Side-chain swaps in a minibinder against a DUF1844 protein

The starting design was a 66-residue minibinder that laid two helices against its target, a DUF1844 domain-containing protein from the bacterial candidate phyla. Every structure and binding effect described here was computed rather than measured.

Target sequence: MAEPPEEAFRITDRRRREDDAPPGRDAAPPTQVPPPPDVLPPPTTSPQPSLVDLFMMLASEAVVALGDAPDPATGQRQRVLPHAAEVIDLLLLLRAKTEGNRTVEESQILDELLYDLQLRYVRATKSAG

Starting binder: NPPRSWKDYLFEYMTNYFASRARALLRALRDNDGDGDARAAILEQLMQLIEIFLEFIVFFLNDDDQ

Structure prediction before any mutation:
């Protein structure tokens, strides 16, 4: 009549580590993830994702956060300088992490983009009025 | 090789974004033939989308060194 303990399960959260399904650092070709198309549409100019498309997605976020263009989803124009700085920092991180793995065109676009965004950011902080 | 500026690439990216949304709204308009309230709401969204796109185009037309 002595019943052993039955359930010392404390492991189920380990399965959620997805040790076999990383979020896509190296999973380059899967466009099968069903992200909502309303956030940002996939670009239709290329049959596969490109680094330039990623830069342009972040560029639109930065331009909107600078208040230089309206939010394409809502139409509201609002300057959110801390967010603009975050997006610019993301682009700087991407430049560092992709060093040596960009085409010449990709590098030129990224450098020009960062220069112009940083200049716009500085001007926005100075002309806040 | 004269590279296009990043703003030229952004213009293409955003034009595709707005075109994709406009096509979805036009499909919704077709699918709601006979539902006047739904069609009016879709037309209002389409008008808003066009206005937003035109304001975004102003960004591409303005001086970059404001």
């Amino acid at each position: 009549m002595a019943e052993p303990p039955e359930e010392a399960f404390r492991i189920t959260d380990r399965r959620r580590r997805e040790d076999d399904a990383p979020p896509g650092r190296d999973a380059a070709p899967p466009t099968q993830v069903p992200p909502p198309p309303d956030v940002l549409p996939p670009p239709t100019t290329s049959p596969q994702p490109s680094l330039v498309d990623l830069f342009m997605m972040l560029a639109s976020e930065a331009v909107v956060a600078l208040g230089d263009a309206p939010d394409p989803a809502t139409g509201q124009r609002q300057r959110v300088l801390p967010h603009a700085a975050e997006v610019i920092d993301l682009l700087l991180l991407l430049r560092a992490k992709t060093e040596g793995n960009r085409t010449v065109e990709e590098s030129q676009i990224l450098d020009e983009l960062l220069y112009d965004l940083q200049l716009r950011y500085v001007r926005a902080t100075k002309s806040a009025g | 090789n004269p590279p296009r500026s990043w703003k030229d690439y952004l213009f293409e990216y955003m034009t595709n974004y707005f075109a994709s949304r406009a096509r979805a709204l036009l499909r919704a308009l077709r699918d709601n033939d006979g539902d006047g309230d739904a069609r009016a709401a879709i037309l209002e969204q389409l008008m808003q989308l066009i206005e937003i796109f035109l304001e975004f185009i102003v960004f591409f037309l303005n001086d970059d060194d404001q």

On the binder's first helix, Trp6, Tyr9, Leu10 and Tyr13 covered a largely nonpolar helical surface around the target's Met56. Further along, both binder helices met a target loop containing Pro70 and Pro72. Each variant was made by swapping residues in the baseline, meaning the best binder so far, and was compared with it.

Variant 1. Leu10→Phe, Met14→Ile and Phe18→Arg changed the first helix, where Leu10 had rested on the target's Met56 and Ser60, and the other two on its Pro72. With these swaps, engagement was predicted to be severely impaired. The binder could not be placed reliably. Crowding at position 10 or a charge beside the proline may have contributed, but the effects were not separated.

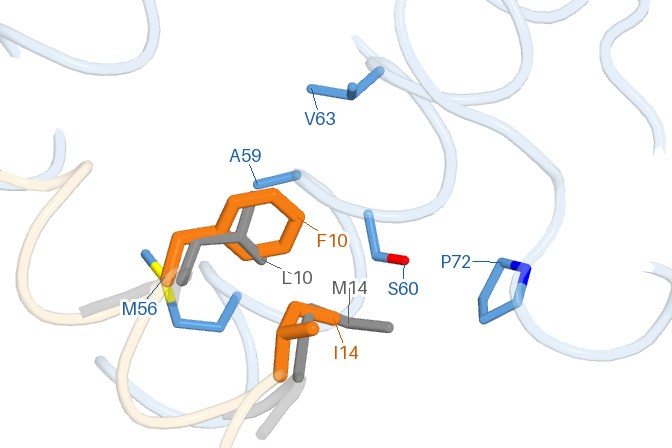
Leu10→Phe and Met14→Ile near target Met56, Ser60 and Pro72, with old side chains gray, new ones orange and target residues blue. Only one of the repeated predictions is pictured each time, with dashes for its possible hydrogen bonds; the description keeps to bonds found in a majority of the models.

Variant 2. Asn16→Ser came with Phe59→Lys. Asn16, on the first helix, had grazed target Thr44 and Thr45, while Phe59, on the second, had lain against target Val63, Asp68 and Arg120. The prediction marked the pair as strongly affinity-reducing. No dependable arrangement emerged. Lysine was the likelier cause, since it replaced a ring with a positive charge near an arginine.

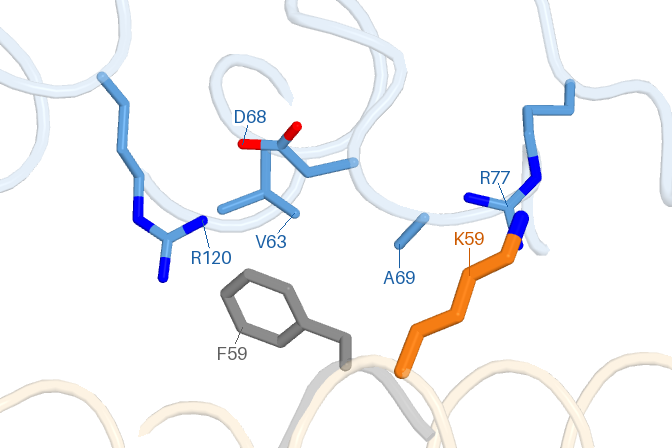
Phe59→Lys beside target Val63, Asp68 and Arg120, overlaid on the earlier pose.

Variant 3. Tyr13→Ile replaced a ring lying on target Met56 and Met57, and Gln66→Asp changed the binder's last residue, which had brushed target Arg123. Modelled binding strength seemed far lower than the baseline's, and the binder's position was uncertain. Methionines pair well with aromatic rings, and a short, branched isoleucine may have covered them poorly.

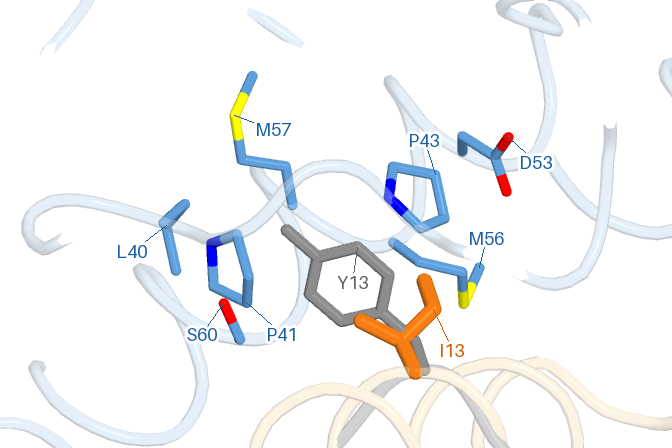
Tyr13→Ile near target Met56 and Met57, overlaid on the earlier pose.

Variant 4. Ser5→Thr altered a loop residue just touching target Glu112, and Tyr17→Trp enlarged a first-helix ring resting on target Pro72. Predicted affinity improved over the baseline, and both swaps were carried forward. The new residues kept the same partners, but the binder shifted: its Arg21 lost a hydrogen bond to the backbone of target Pro72, and its Ile52 stopped packing against target Pro70. A broader ring may have suited the proline, though the contacts did not clearly explain the gain.

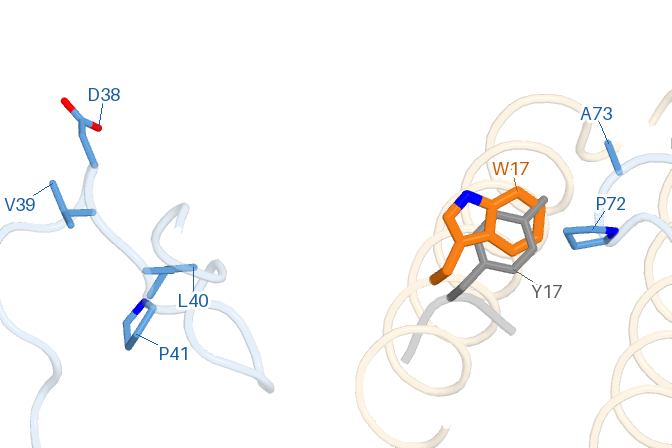
Tyr17→Trp beside target Pro41, Pro72 and Ala73.

Variant 5. Phe59→Met put a flexible chain where the ring had met target Val63, Asp68, Ala69 and Arg120. Once the binder took on this swap, its expected engagement was greatly impaired. Its placement was unresolved. Being nonpolar was apparently not enough here, and the ring's flat, rigid shape probably mattered.

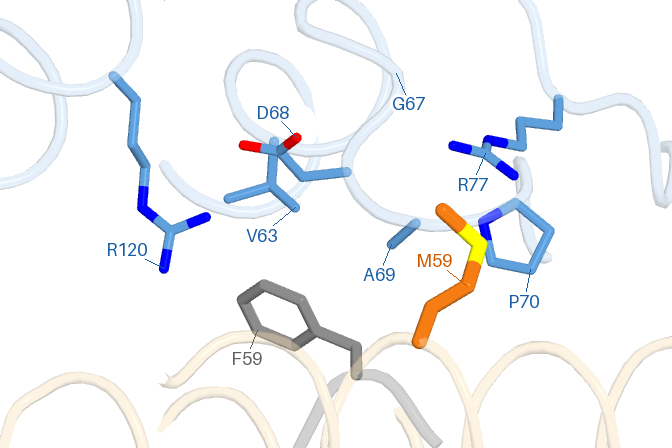
Phe59→Met among target Val63, Asp68, Ala69 and Arg120.

Variant 6. Lys7→Arg, Met14→Pro and Ile52→Leu came together. Lys7 had sat near the like charge of target Arg120, Met14 on target Pro72, and the second helix's Ile52 on target Pro72 and Gly75. The set was computed to be sharply affinity-reducing, with no trustworthy bound structure. Proline was the natural suspect, because it interrupts a helix's backbone hydrogen bonds.

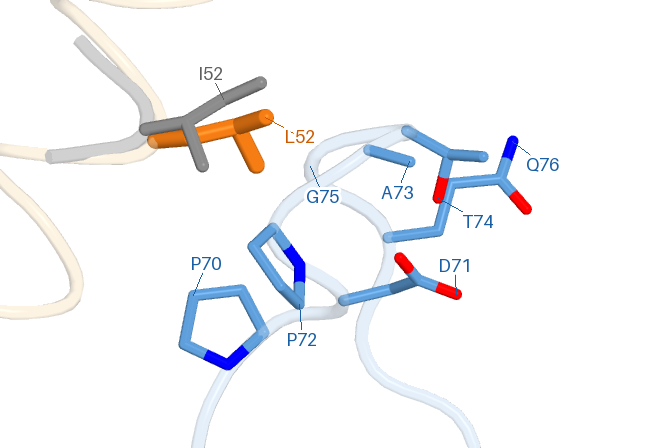
Ile52→Leu near target Pro72 and Gly75, overlaid on the earlier pose.

Variant 7. Ile52→Ser, on its own, shortened the side chain touching target Pro72 and Gly75. Predicted binding strength fell far below the baseline's, and the new contacts could not be established. In this version of the binder, a small polar residue probably left too little nonpolar surface against the target loop.

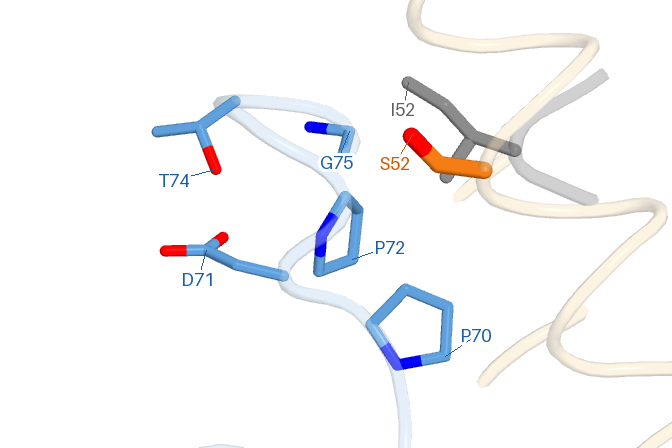
Ile52→Ser facing target Pro70, Pro72 and Gly75.

Variant 8. Phe59→Tyr added a hydroxyl to the ring lying against target Val63, Asp68, Ala69 and Arg120. Computed affinity was greatly diminished versus the baseline. No clear binding position was found. The hydroxyl may have lacked room, or been shielded from water without gaining a hydrogen-bond partner.

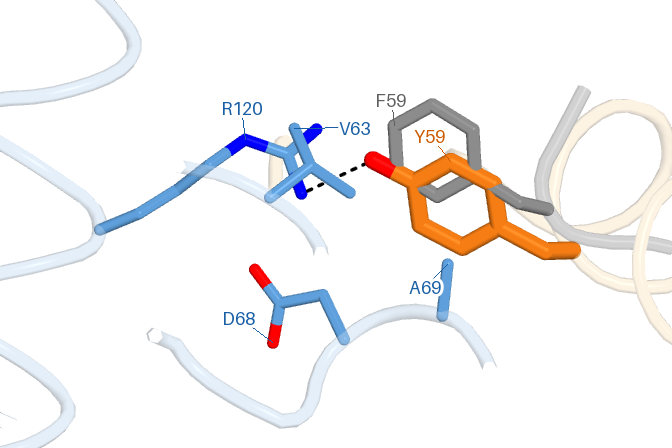
Phe59→Tyr beside target Val63, Asp68, Ala69 and Arg120.

Variant 9. Leu10→Trp placed a double ring where leucine had contacted target Met56 and Ser60. With this swap, engagement was predicted to be impaired, though less severely than in the preceding variant. The pose was again uncertain. Tryptophan was probably too bulky for the space against the target helix.

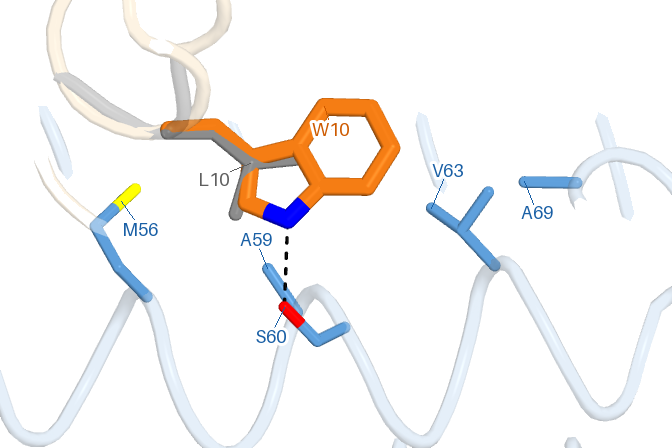
Leu10→Trp near target Met56, Ala59, Ser60 and Val63.

Variant 10. Leu10→Met, Tyr13→Met and Phe59→Ile spanned both helices. The first two positions had shared target Met56, and Phe59 had covered the patch around target Val63. The trio registered as heavily affinity-reducing in the prediction, and gave no reliable complex. All three replacements were nonpolar, which suggested that side-chain shape mattered as well as oiliness.

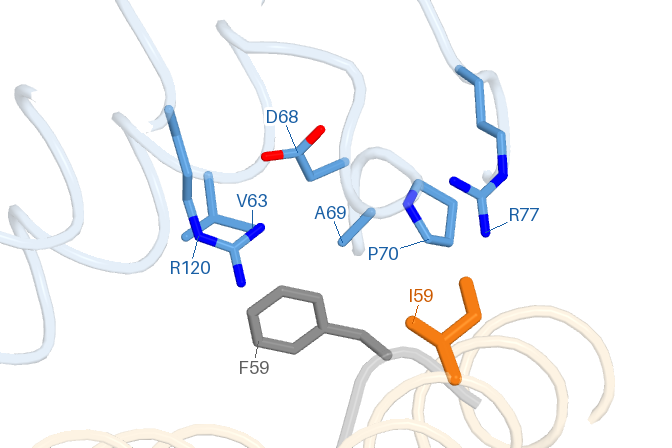
Phe59→Ile near target Val63, Asp68 and Arg120, overlaid on the earlier pose.

Variant 11. Tyr13→Leu and Phe56→Leu exchanged two rings for leucines. Tyr13 had covered target Met56 and Met57, while the second helix's Phe56 had met target Ala69, Pro70 and Pro72. Binding looked much weaker than the baseline's in the model, with the binder's placement in doubt. Leucine may have offered too little surface at either site, or both.

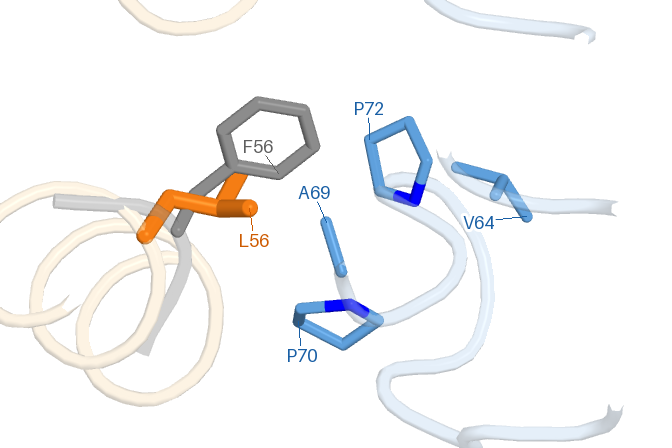
Phe56→Leu beside target Ala69, Pro70 and Pro72, overlaid on the earlier pose.

Variant 12. Trp6→Ser was paired with Lys7→Arg. Trp6 had nestled among target Ala59, Val63, Glu112, Leu113 and Asp116, hydrogen-bonding to the last, and Lys7 had been near target Arg120. Predicted affinity was steeply diminished against the baseline, and no convincing fit remained. Serine probably left the tryptophan's pocket empty, while arginine would have kept the like charges together.

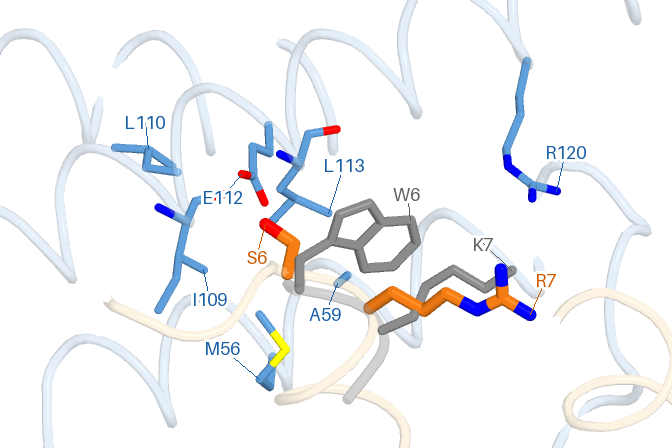
Trp6→Ser and Lys7→Arg near target Ala59, Leu113 and Arg120, overlaid on the earlier pose.

Variant 13. Lys7→Tyr removed the positive charge next to target Arg120. With tyrosine there, engagement was expected to be roughly preserved, and the swap was not kept. Tyr7 formed a hydrogen bond to that arginine. Trading a possible repulsion for this bond apparently counted for little, perhaps because water dampened both.

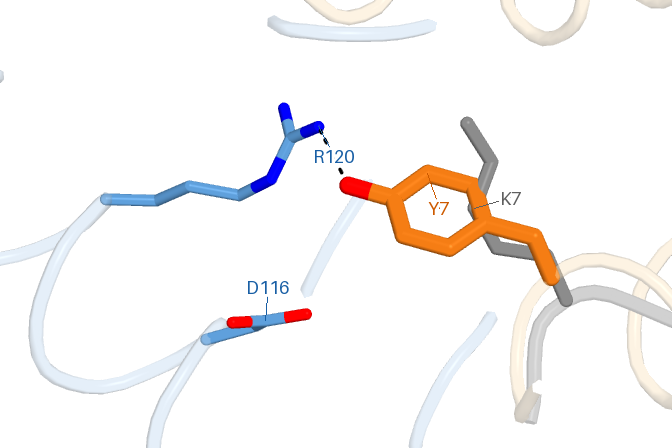
Lys7→Tyr beside target Asp116 and Arg120.

Variant 14. Ile52→Ser, Phe56→Trp and Val58→Ala all lay on the second helix. Ile52 had touched target Pro72 and Gly75, Phe56 had touched target Ala69, Pro70 and Pro72, and Val58 had no regular partner. The combination was predicted to be affinity-enhancing and became the baseline. In a shifted pose, Trp56 reached target Ser60, Val63, Val64, Ala69 and Pro70, and hydrogen-bonded to that proline's backbone. Ser52 only skimmed target Pro70 and Gly75, and the binder's Arg21 gained contact with target Pro36. Since Ile52→Ser alone had fared badly, context evidently mattered. Tryptophan plausibly compensated by bridging the target's helix and loop, perhaps using room that serine freed, although it was never tested alone.

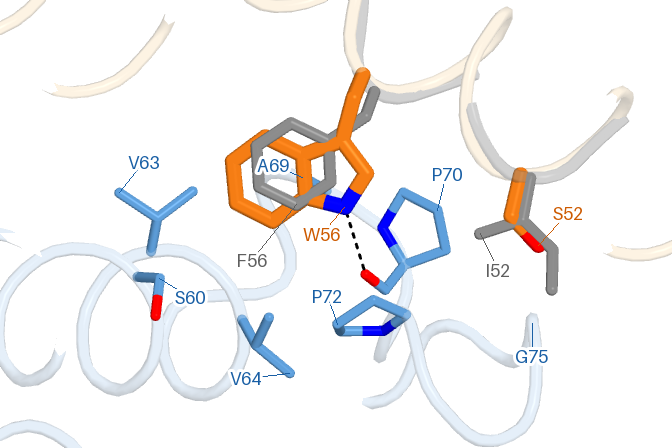
Phe56→Trp and Ile52→Ser near target Val63, Val64, Pro70 and Gly75, with the old binder overlaid on the new pose.

Variant 15. Thr5→Lys, Leu10→Gln and Tyr13→Leu came next. Thr5 had brushed target Ile109 and Glu112, Leu10 had met target Met56 and Ser60, and Tyr13 had covered target Pro42, Met56 and Met57. Computed binding strength appeared far lower than the baseline's, with no settled pose. A polar glutamine and the loss of a ring probably suited the methionine patch poorly.

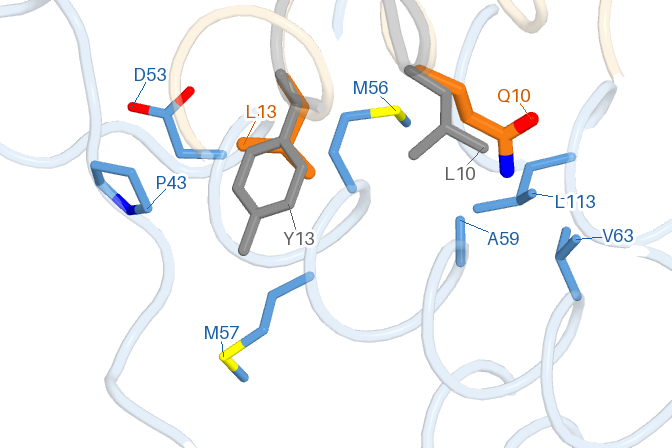
Tyr13→Leu and Leu10→Gln near target Met56 and Met57, overlaid on the earlier pose.

Variant 16. Ile50→Glu put a negative charge at a second-helix position with no lasting target contact. Predicted affinity improved greatly over the baseline, and the swap was carried forward. Glu50 had no consistent partner on the target either, so contacts did not explain the result. Glutamate may have favored the helix or removed a competing nonpolar patch.

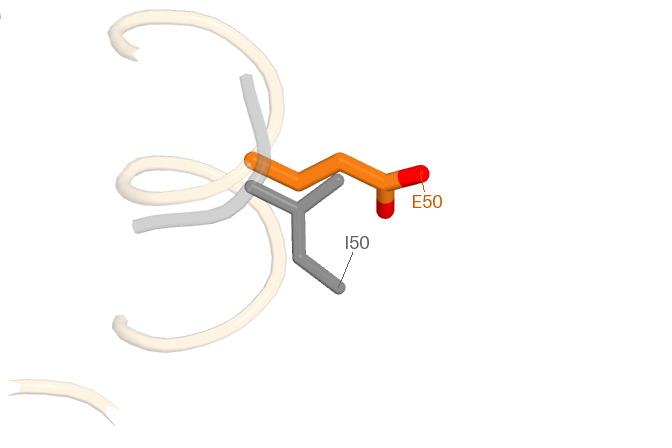
Ile50→Glu, with no target residue close enough to be drawn.

Variant 17. Asn1→Gln and Arg4→Lys changed the binder's opening loop, and Leu43→Arg its second helix. None of the old residues had steadily touched the target. With all three swaps, modelled engagement was about preserved, and the baseline stood. Lys4 just reached target Ile109, while the others stayed clear. These positions were probably too peripheral for the swaps to matter.

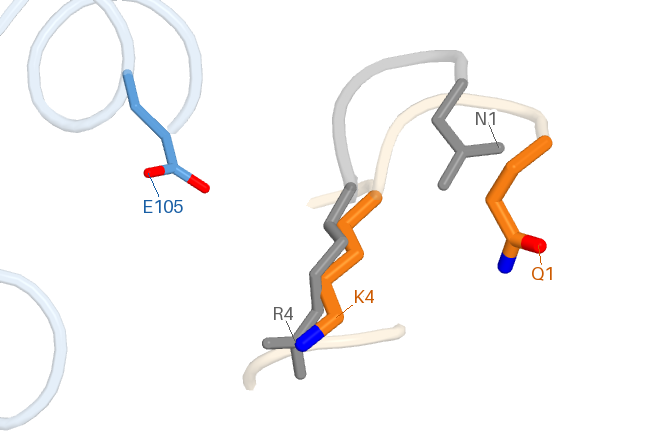
Arg4→Lys and Asn1→Gln, shown with target Glu105.

The best design was variant 16, which carried Ser5→Thr, Tyr17→Trp, Ile50→Glu, Ile52→Ser, Phe56→Trp and Val58→Ala. It was predicted to bind far better than the start, and its interface was modelled with confidence.

Final binder: NPPRTWKDYLFEYMTNWFASRARALLRALRDNDGDGDARAAILEQLMQLEESFLEWIAFFLNDDDQ

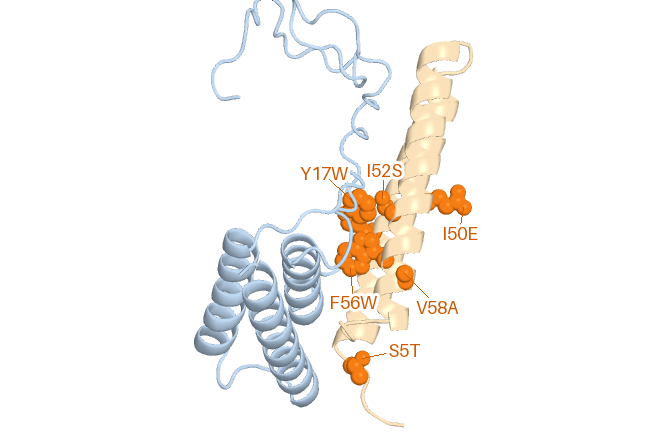
The whole final complex, with the target pale blue, the binder pale orange and side chains that differ from the start as orange spheres.

So what did this target want? On its helical face, the predictions favored a binder with Trp6 filling the pocket by target Asp116, and with a medium-sized, nonpolar Leu10 and an aromatic Tyr13 over target Met56. The binder's Tyr9, never varied, shared that patch and hydrogen-bonded to target Glu105. At the target's proline loop, they favored broad rings: the binder's Trp17, alongside Met14 and Phe18, and its Trp56, accompanied by a small Ser52. They also favored an unmodified phenylalanine at binder position 59 and, away from the interface, glutamate at position 50. The binder's Glu55 and Asp64 ended in salt bridges with target Arg77 and Arg120, though their value went untested.

The predictions disfavored methionine or tyrosine at binder position 59, tryptophan at 10, and serine at 52 without its accompanying swaps. Less certainly, because the swaps came in groups, they argued against losing the rings at 6 and 13 or placing proline within the first helix.